# Reviewing an antibody Fv against a TonB family protein

The binder covers a surface of a TonB family protein from Spongiibacter pelagi where a short stretch of helix lies among loops. The patch mixes hydrophobic side chains with acidic and basic ones.

Target sequence, possibly a single domain of the protein: MAESKCPHDQGIYCPDIEAPRVTELKEGTVQIKYTVLPSGSVSDIEVLESTGDPRWVQAVTGTVHLWKYKKSQKEYKQEFKFSAVLGP

Starting Fv: VH: EVQLVESGAEVKKPGASVKVSCKASGYISPDDVIHWVRQAPGQRLEWMGWISQINGLTKYSQKFQDRVTITRDTSASTAYMELSSLRSEDTAIYYCARMNFWPNFLDDDDDDDYFAYWGQGTLVTVSS VL: QSALTQPASVSGSPGQSITISCTGTSSDVIFKYGVSWFQQHPGKAPKLMLYDVNKRPSGVSSRFSGSKSGNTASLTISGLQAEDEADYYCSSLSKTANYVFGGGTKLTVL

The two are predicted to dock like this:
Amino acid sequence: MAESKCPHDQGIYCPDIEAPRVTELKEGTVQIKYTVLPSGSVSDIEVLESTGDPRWVQAVTGTVHLWKYKKSQKEYKQEFKFSAVLGP
Amino acid sequence: EVQLVESGAEVKKPGASVKVSCKASGYISPDDVIHWVRQAPGQRLEWMGWISQINGLTKYSQKFQDRVTITRDTSASTAYMELSSLRSEDTAIYYCARMNFWPNFLDDDDDDDYFAYWGQGTLVTVSS
Amino acid sequence: QSALTQPASVSGSPGQSITISCTGTSSDVIFKYGVSWFQQHPGKAPKLMLYDVNKRPSGVSSRFSGSKSGNTASLTISGLQAEDEADYYCSSLSKTANYVFGGGTKLTVL
């Protein structure tokens, strides 16, 4: 059966980051850092770097806030980099 | 207790837009969303989209994405669904529903129970 | 993504048990994230009867139970009563965060 693929081994629900509904969207990158709480929830998302179209920032941070990780005994930090390449 | 109160019934002409409101009271969870779901007379439930109560992220059904806009006013504890370019087949009852976002892999702890609260529904009639 | 498939109708007599099925496609894998069931009487908003396949919210009769096998979830109503006559919808969150309802099943109590 097909299942959602998370970028990290401990991820269990990682909905895809979709392009924002805007006109003339351009390429961009977003690098973030966040806390994975013992509950598996994502908190304290910090944007470390953003290049290109800035409208990707909210698409990335909003969606990553919905990601869920396996429960753990102790919170930890996780990083994630998103790159959007629009075809010709 | 959580209650959802929707705006009153609407009568619209084809080509117009309608905006339905859904005022919530009670506890707001960091992980809940407000769904919009419609039901034409005698028909099944159709999911239209949701809006996150934490960050305002929206997700739309592919069927409606070109005509629906879901917004919120956090200061008024109110969500809105606007449907544009109305046609006669848009005649339906429009529900808002407040639910946990993560459905099933949460703990069985009593404090983490899943919930779903529905508004009373708003009849939108589209006729010339 | 494919919808959740339910039979259009089921029926049973008072006191019997009935089962309503809800089948998803393999590409959807909806049941990894659980299944909810809603009951809807005519003219009323839906009511949550089960979540996470088989869990009952407070105030829902133990006559309502649920199970899952492969891509099929089932709602079972035991000791069928007249007030159970209603429409029943399964639902799930998809892997792309779309919410999905089944087509609904009309339960008739004869």

Heavy and light chain residues carry the prefixes H: and L:, target residues carry none, and numbering is sequential along each chain. All structures and binding effects described here are computed predictions, with no measurement behind them.

At the outset, CDR-H2 faces the helix at Gly62, His65 and Leu66. CDR-H3 spans Leu66 and Tyr13, and the light chain meets Tyr13 and Pro15. Salt bridges reach Glu3, Glu18 and Lys71. Each mutant is compared with the reference, the best design up to that point.

## H:N55R

H:Asn55, in CDR-H2, hydrogen bonds to the backbone of Gly62. Once H:N55R is introduced, the Fv is predicted to bind more tightly, and this mutant becomes the reference.

The arginine only grazes Ser41, Val42 and His65. H:Leu57 gains contact with His65, while framework residues H:Tyr60 and H:Gln65 let go of Arg21. The longer side chain may suit the helix edge, but such light contacts do not explain the gain well.

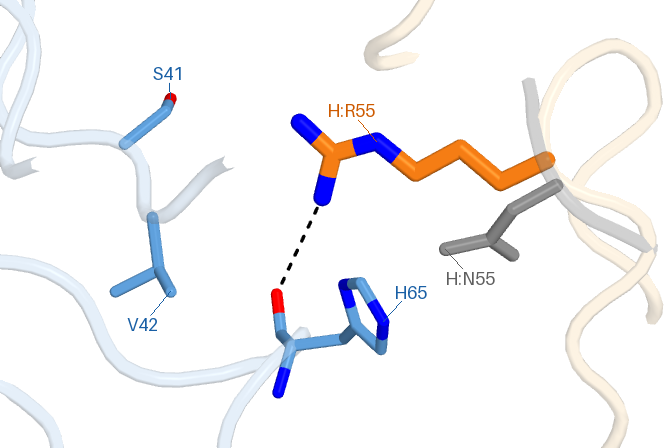
H:N55R near Ser41, Val42 and His65, with the old binder laid onto the new pose; close-ups show the old side chain gray, the new one orange and target residues blue. The close-ups each come from a single predicted structure, whose polar contacts are dashed; the text counts only contacts that most of the models share.

## H:R55D and L:Y33F

H:Arg55 brushes the area around His65, and L:Tyr33 in CDR-L1 rests against Tyr13. Swapping in H:R55D and L:Y33F is expected to leave a far weaker binder, so the reference stands.

The mutant has no reliably modelled pose, so its contacts cannot be read. Either the charge reversal or the lost hydroxyl could be responsible.

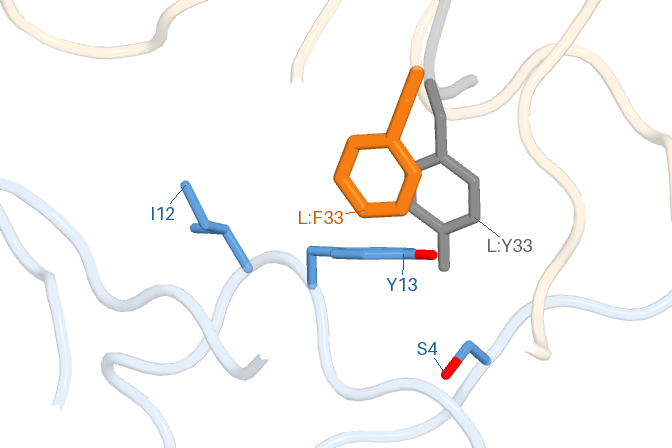
L:Y33F with Ser4, Ile12 and Tyr13, the mutant laid onto the earlier design's pose.

## L:S27G

L:Ser27, in CDR-L1, skims Met1 and Ala2. The Fv with L:S27G is a comparable binder in the predictions, and the serine stays.

Glycine makes no lasting target contact, which suggests that this glancing touch contributes little.

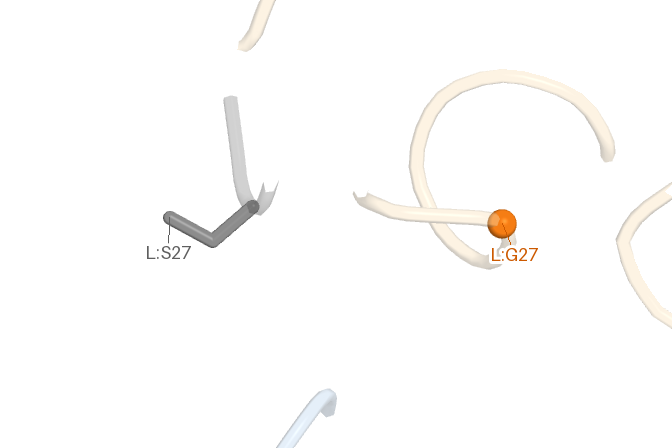
L:S27G, with the old binder laid onto the new pose and no target residue close enough to draw.

## L:N98K

L:Asn98, in CDR-L3, has no stable contact with the target. With L:N98K in place, predicted binding tightens, and the mutation joins the reference.

The lysine just reaches Glu18, and H:Leu57 trades His65 for Gly62 and Leu66. A positive charge near the glutamate plausibly helps, although no salt bridge appears.

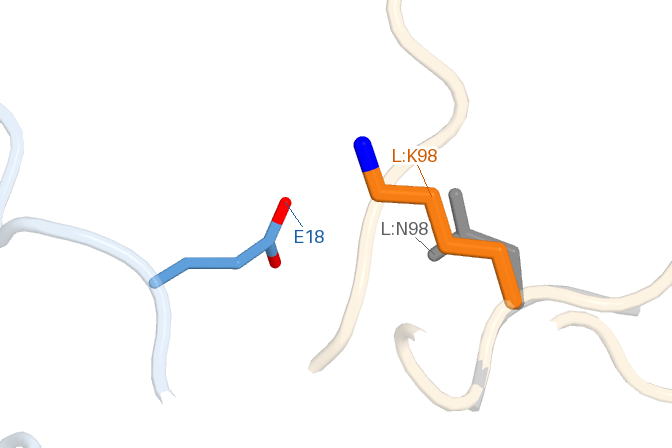
L:N98K beside Glu18.

## L:I30N

L:Ile30, in CDR-L1, lies against Glu3. Swapping in L:I30N leaves a weaker predicted binder, and the isoleucine is kept.

Asparagine loses hold of the target. A branched hydrophobic side chain probably covers the N-terminal segment better than a small amide that favors water.

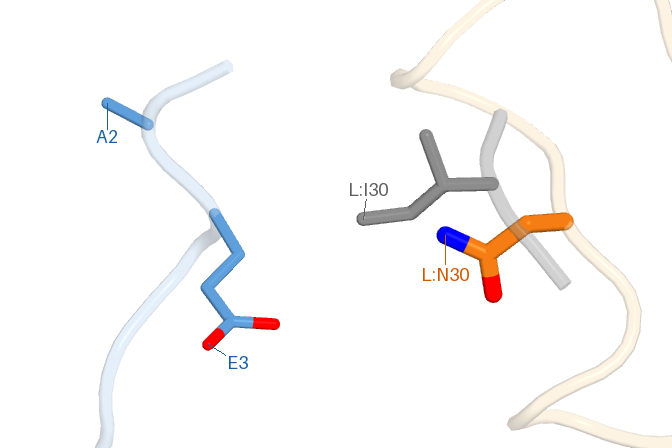
L:I30N near Ala2 and Glu3.

## L:K95L

L:Lys95, in CDR-L3, contacts Ser4 and forms a main-chain hydrogen bond with the backbone of Asp16. The L:K95L mutant is modelled as a weaker binder than the reference and is set aside.

The Asp16 bond survives and L:Tyr33 gains one to the Ile12 backbone, but the Ser4 contact goes. Lysine's charge may also suit a neighborhood containing Glu3 and Asp16.

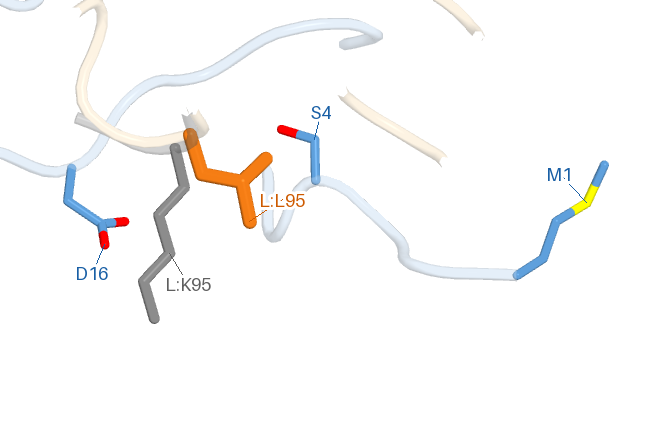
L:K95L with Met1, Ser4 and Asp16.

## L:S27G in the L:Lys98 background

In the current reference, L:Ser27 has no persistent target contact. Once L:S27G is introduced, predicted binding is neither tighter nor weaker, and the reference is unchanged.

Glycine also stays clear of the target, consistent with a position at the margin of the site.

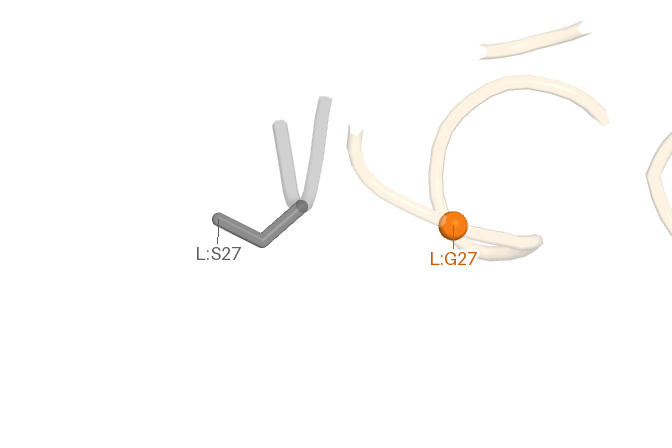
L:S27G, with the old binder laid onto the new pose and no target residue near enough to show.

## H:V33F

H:Val33, in CDR-H1, does not engage the target. Swapping in H:V33F is predicted to weaken binding, so the valine remains.

The new ring reaches Leu66, but H:Phe105 loses contact with Tyr13. Other binder aromatics already surround Leu66, and the extra bulk may crowd CDR-H3.

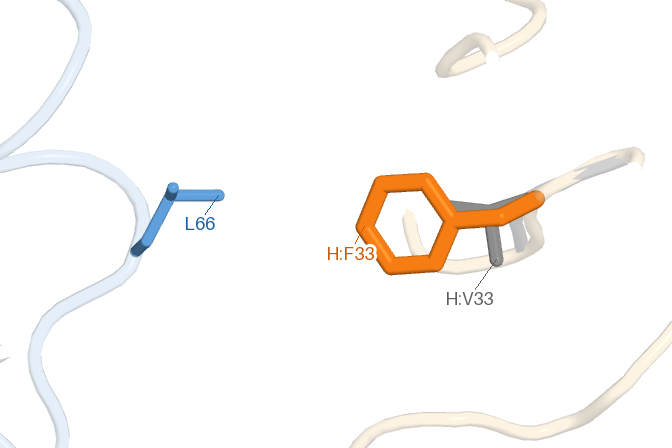
H:V33F next to Leu66.

## H:F101Y and L:T96S

H:Phe101 in CDR-H3 bridges Tyr13 and Leu66, while L:Thr96 in CDR-L3 sits against Glu18. The Fv with H:F101Y and L:T96S is a weaker predicted binder, and neither mutation is kept.

The tyrosine holds Leu66 but not Tyr13, and the serine only skims Pro15, Asp16 and Glu18. H:Trp102 loses its hydrogen bond to the Leu66 backbone, and the Arg21 contacts rearrange. A hydroxyl in a hydrophobic spot or the missing methyl group could each carry the cost.

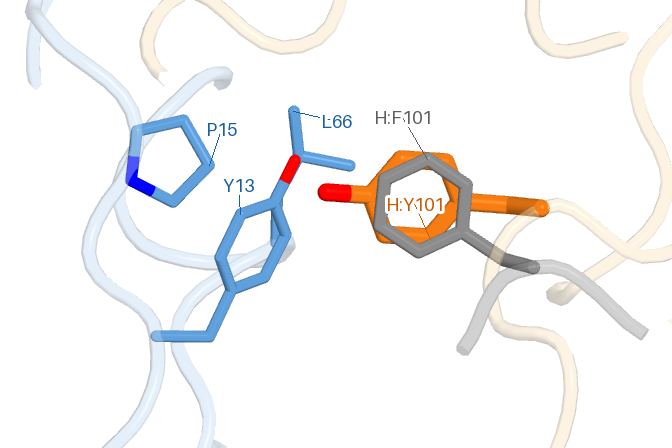
H:F101Y with Tyr13, Pro15 and Leu66.

## H:I28T

H:Ile28, in CDR-H1, makes no lasting target contact. Once H:I28T is introduced, computed binding stays about level, and the reference stands.

Threonine does not engage the target either, so polarity here seems to matter little.

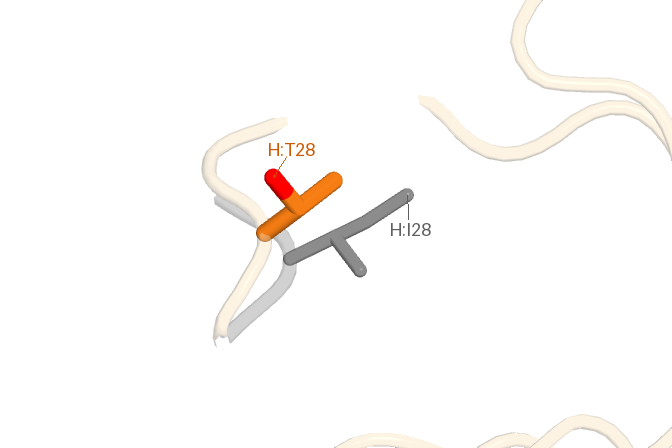
H:I28T, with no target residue close enough to draw.

## H:K59R and L:K32S

H:Lys59 in CDR-H2 forms a salt bridge with Glu18. L:Lys32 in CDR-L1, initially paired with Glu3, has no stable partner in the reference. Swapping in H:K59R and L:K32S gives a stronger predicted binder, and both are carried forward.

The arginine keeps the salt bridge, lies along Glu18 and hydrogen bonds to the Asp16 backbone, while the serine stays off the target. The pose shifts. At Arg21, a contact from H:Tyr60 and backbone hydrogen bonds from H:Gln65 and H:Val68 replace the H:Asp66 salt bridge and the earlier H:Gln65 packing. H:Trp102 loses its bond to the Leu66 backbone. The guanidinium group's ability to serve several acceptors is a plausible explanation, but neither mutation is tested alone.

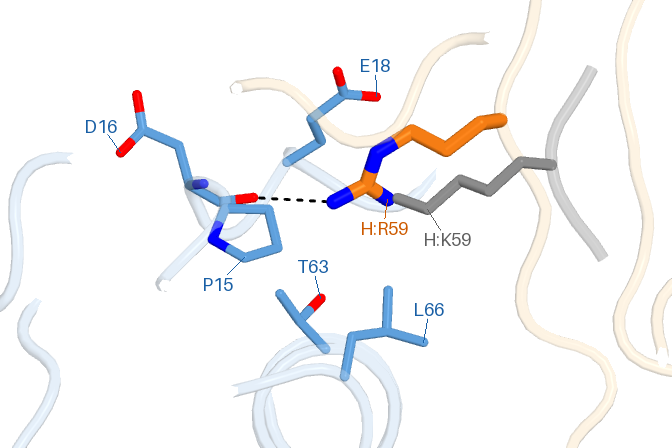
H:K59R with Pro15, Asp16, Glu18, Thr63 and Leu66.

## H:W50Y and L:I30N

H:Trp50 in CDR-H2 presses against Leu66, and L:Ile30 now contacts Ala2. The mutant with H:W50Y and L:I30N is predicted to bind far more weakly and is dropped.

Tyrosine hardly reaches Leu66, and asparagine leaves the target. Hydrogen bonds from H:Arg55 to His65 and from the L:Lys95 backbone to Ser4 disappear, despite new helix contacts by H:Ile54 and H:Arg55. L:I30N was unfavorable alone, and the smaller ring probably adds to the loss.

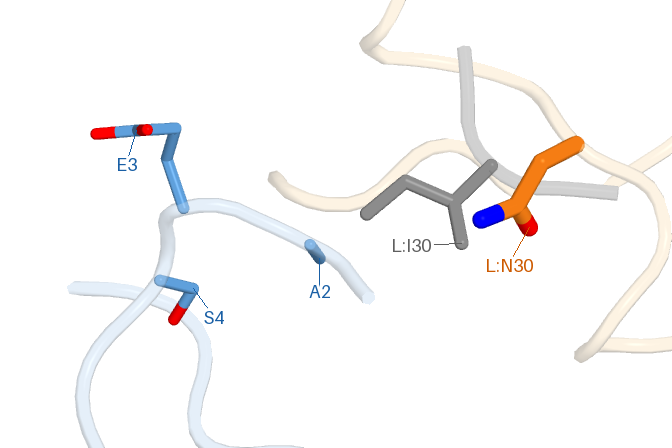
L:I30N near Ala2, Glu3 and Ser4.

## H:L106Y and L:A97P

H:Leu106 in CDR-H3 touches Ile12. L:Ala97 in CDR-L3 rests on Pro15 and hydrogen bonds through its backbone to Tyr13. Once H:L106Y and L:A97P are introduced, predicted binding weakens, and the reference holds.

The tyrosine keeps Ile12, adds Lys70 and Lys71, and hydrogen bonds to the backbones of Ser39 and Tyr69. Proline touches Pro15 and Leu66 but, lacking an amide hydrogen, cannot donate a backbone bond, and the link to Tyr13 goes. H:Trp50 loses Leu66, and H:Phe101 loses both Tyr13 and Leu66. Gains at the rim apparently fail to offset losses at the center, though the blame cannot be divided.

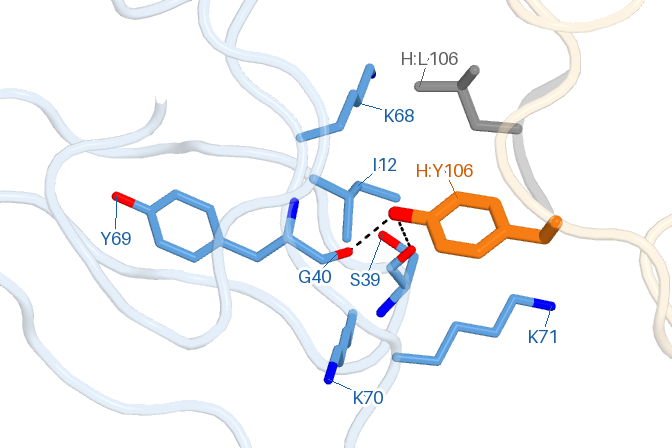
H:L106Y with Ile12, Ser39, Gly40 and Lys68 through Lys71.

## L:L93F

L:Leu93, in CDR-L3, fits against Tyr13. Swapping in L:L93F is expected to leave a weaker binder, so the leucine stays.

Phenylalanine only grazes Tyr13. H:Phe105 gains Ile12, but L:Ile30 loses Ala2 and L:Lys95 loses its bond to Ser4. The rigid ring may fit poorly and displace the neighboring loops.

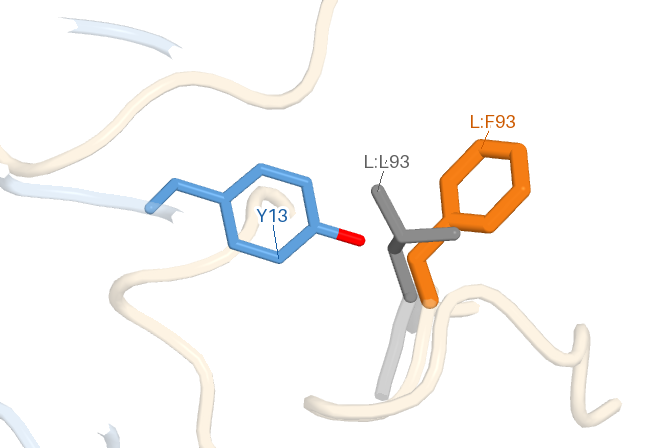
L:L93F beside Tyr13.

## L:K95L in the H:Arg59 and L:Ser32 background

Here the L:Lys95 backbone hydrogen bonds to Ser4. The Fv with L:K95L is a weaker predicted binder than the reference and is not adopted.

Leucine lies against Ala2, Glu3 and Ser4, but the hydrogen bond is gone and L:Ile30 loses Ala2. As before, hydrophobic bulk seems a poor substitute for lysine in these polar surroundings.

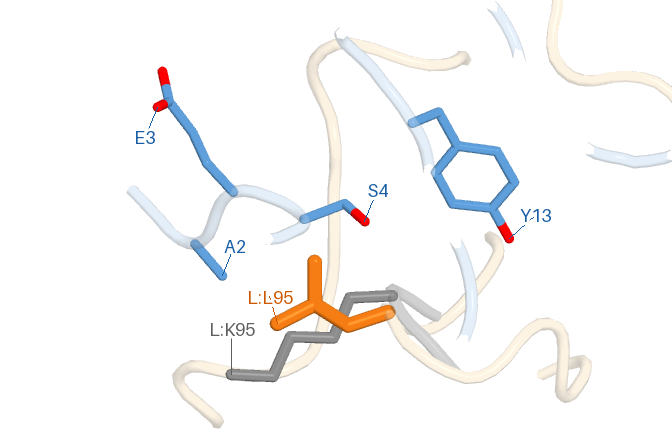
L:K95L with Ala2, Glu3, Ser4 and Tyr13.

## H:W50Y and H:N104Q

H:Trp50 covers Leu66, whereas H:Asn104 in CDR-H3 has no settled target contact. With H:W50Y and H:N104Q introduced, the Fv is modelled as a far weaker binder, and both are discarded.

Tyrosine again only brushes Leu66, and glutamine finds no partner. H:Arg55 loses its His65 bond, H:Phe101 loses Tyr13 and L:Ile30 loses Ala2, although H:Arg59 gains a bond to Thr63 and L:Lys98 a salt bridge to Glu18. The smaller ring is the likelier cause, but an effect of glutamine on loop shape cannot be excluded.

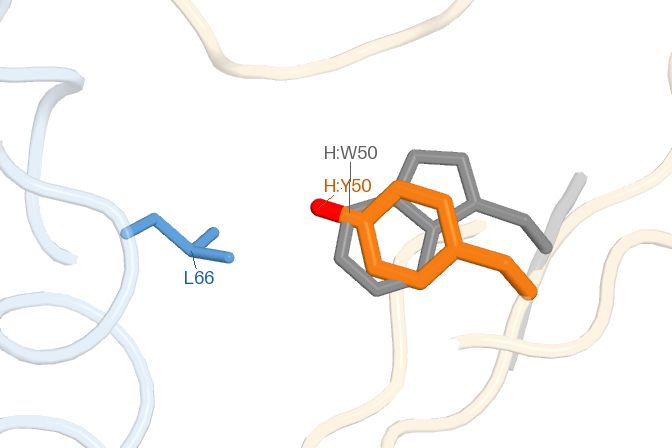
H:W50Y next to Leu66.

## H:W50Y and L:K95L

H:Trp50 contacts Leu66, and the L:Lys95 backbone bonds to Ser4. Swapping in H:W50Y and L:K95L leaves a weaker predicted binder, and the reference stands.

Both new side chains make only glancing contacts, tyrosine with Leu66 and leucine with Ala2, Glu3, Tyr13, Pro15 and Asp16. H:Trp102 loses Leu66, and the H:Arg55 bond to His65 breaks. That bond fails in every H:W50Y mutant, hinting that the indole helps seat CDR-H2 on the helix.

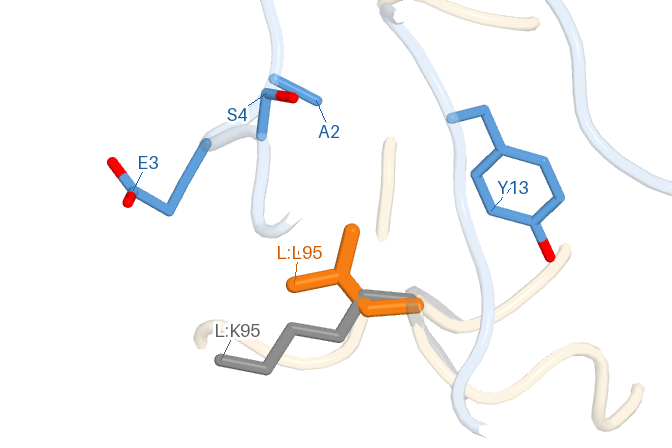
L:K95L near Ala2, Glu3, Ser4 and Tyr13.

## The resulting design

The best design carries H:N55R, H:K59R, L:K32S and L:N98K. It is predicted to bind far better than the starting Fv, with moderate confidence in the modelled interface.

Its sequence: VH: EVQLVESGAEVKKPGASVKVSCKASGYISPDDVIHWVRQAPGQRLEWMGWISQIRGLTRYSQKFQDRVTITRDTSASTAYMELSSLRSEDTAIYYCARMNFWPNFLDDDDDDDYFAYWGQGTLVTVSS VL: QSALTQPASVSGSPGQSITISCTGTSSDVIFSYGVSWFQQHPGKAPKLMLYDVNKRPSGVSSRFSGSKSGNTASLTISGLQAEDEADYYCSSLSKTAKYVFGGGTKLTVL

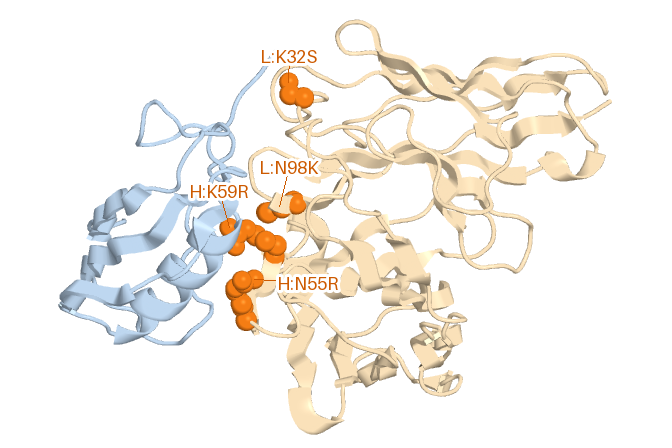
The whole final complex, with the target pale blue, the binder pale orange and side chains that differ from the start as orange spheres.

## What this target wants

The predictions favor a closely fitted hydrophobic center on Leu66 and Tyr13. H:Trp50 and H:Leu57 cover Leu66, H:Phe101 and H:Trp102 span both residues, and L:Tyr33 and L:Leu93 flank Tyr13. L:Ser94 and L:Ala97 add backbone hydrogen bonds to Tyr13, and L:Ile30 supplies a hydrophobic contact with the N-terminus.

Around that center, they favor long basic side chains: H:Arg55 at His65, H:Arg59 (gained together with L:Ser32) and L:Lys98 near Glu18, and L:Lys95 by Ser4. The modelled rim also pairs H:Asp107 and H:Asp109 with Lys71 and the heavy framework with Arg21, although no mutant tests these directly. L:Ser27 and H:Ile28 appear tolerant of the changes tried.

The predictions argue against phenylalanine at H:33 or L:93, asparagine at L:30 and leucine at L:95. Tyrosine at H:50 fares poorly in every combination, though it is never tested alone. Evidence against H:R55D, L:Y33F, H:F101Y and L:A97P likewise comes only from paired mutations. Avoid buying new contacts at the expense of those around Leu66 and Tyr13.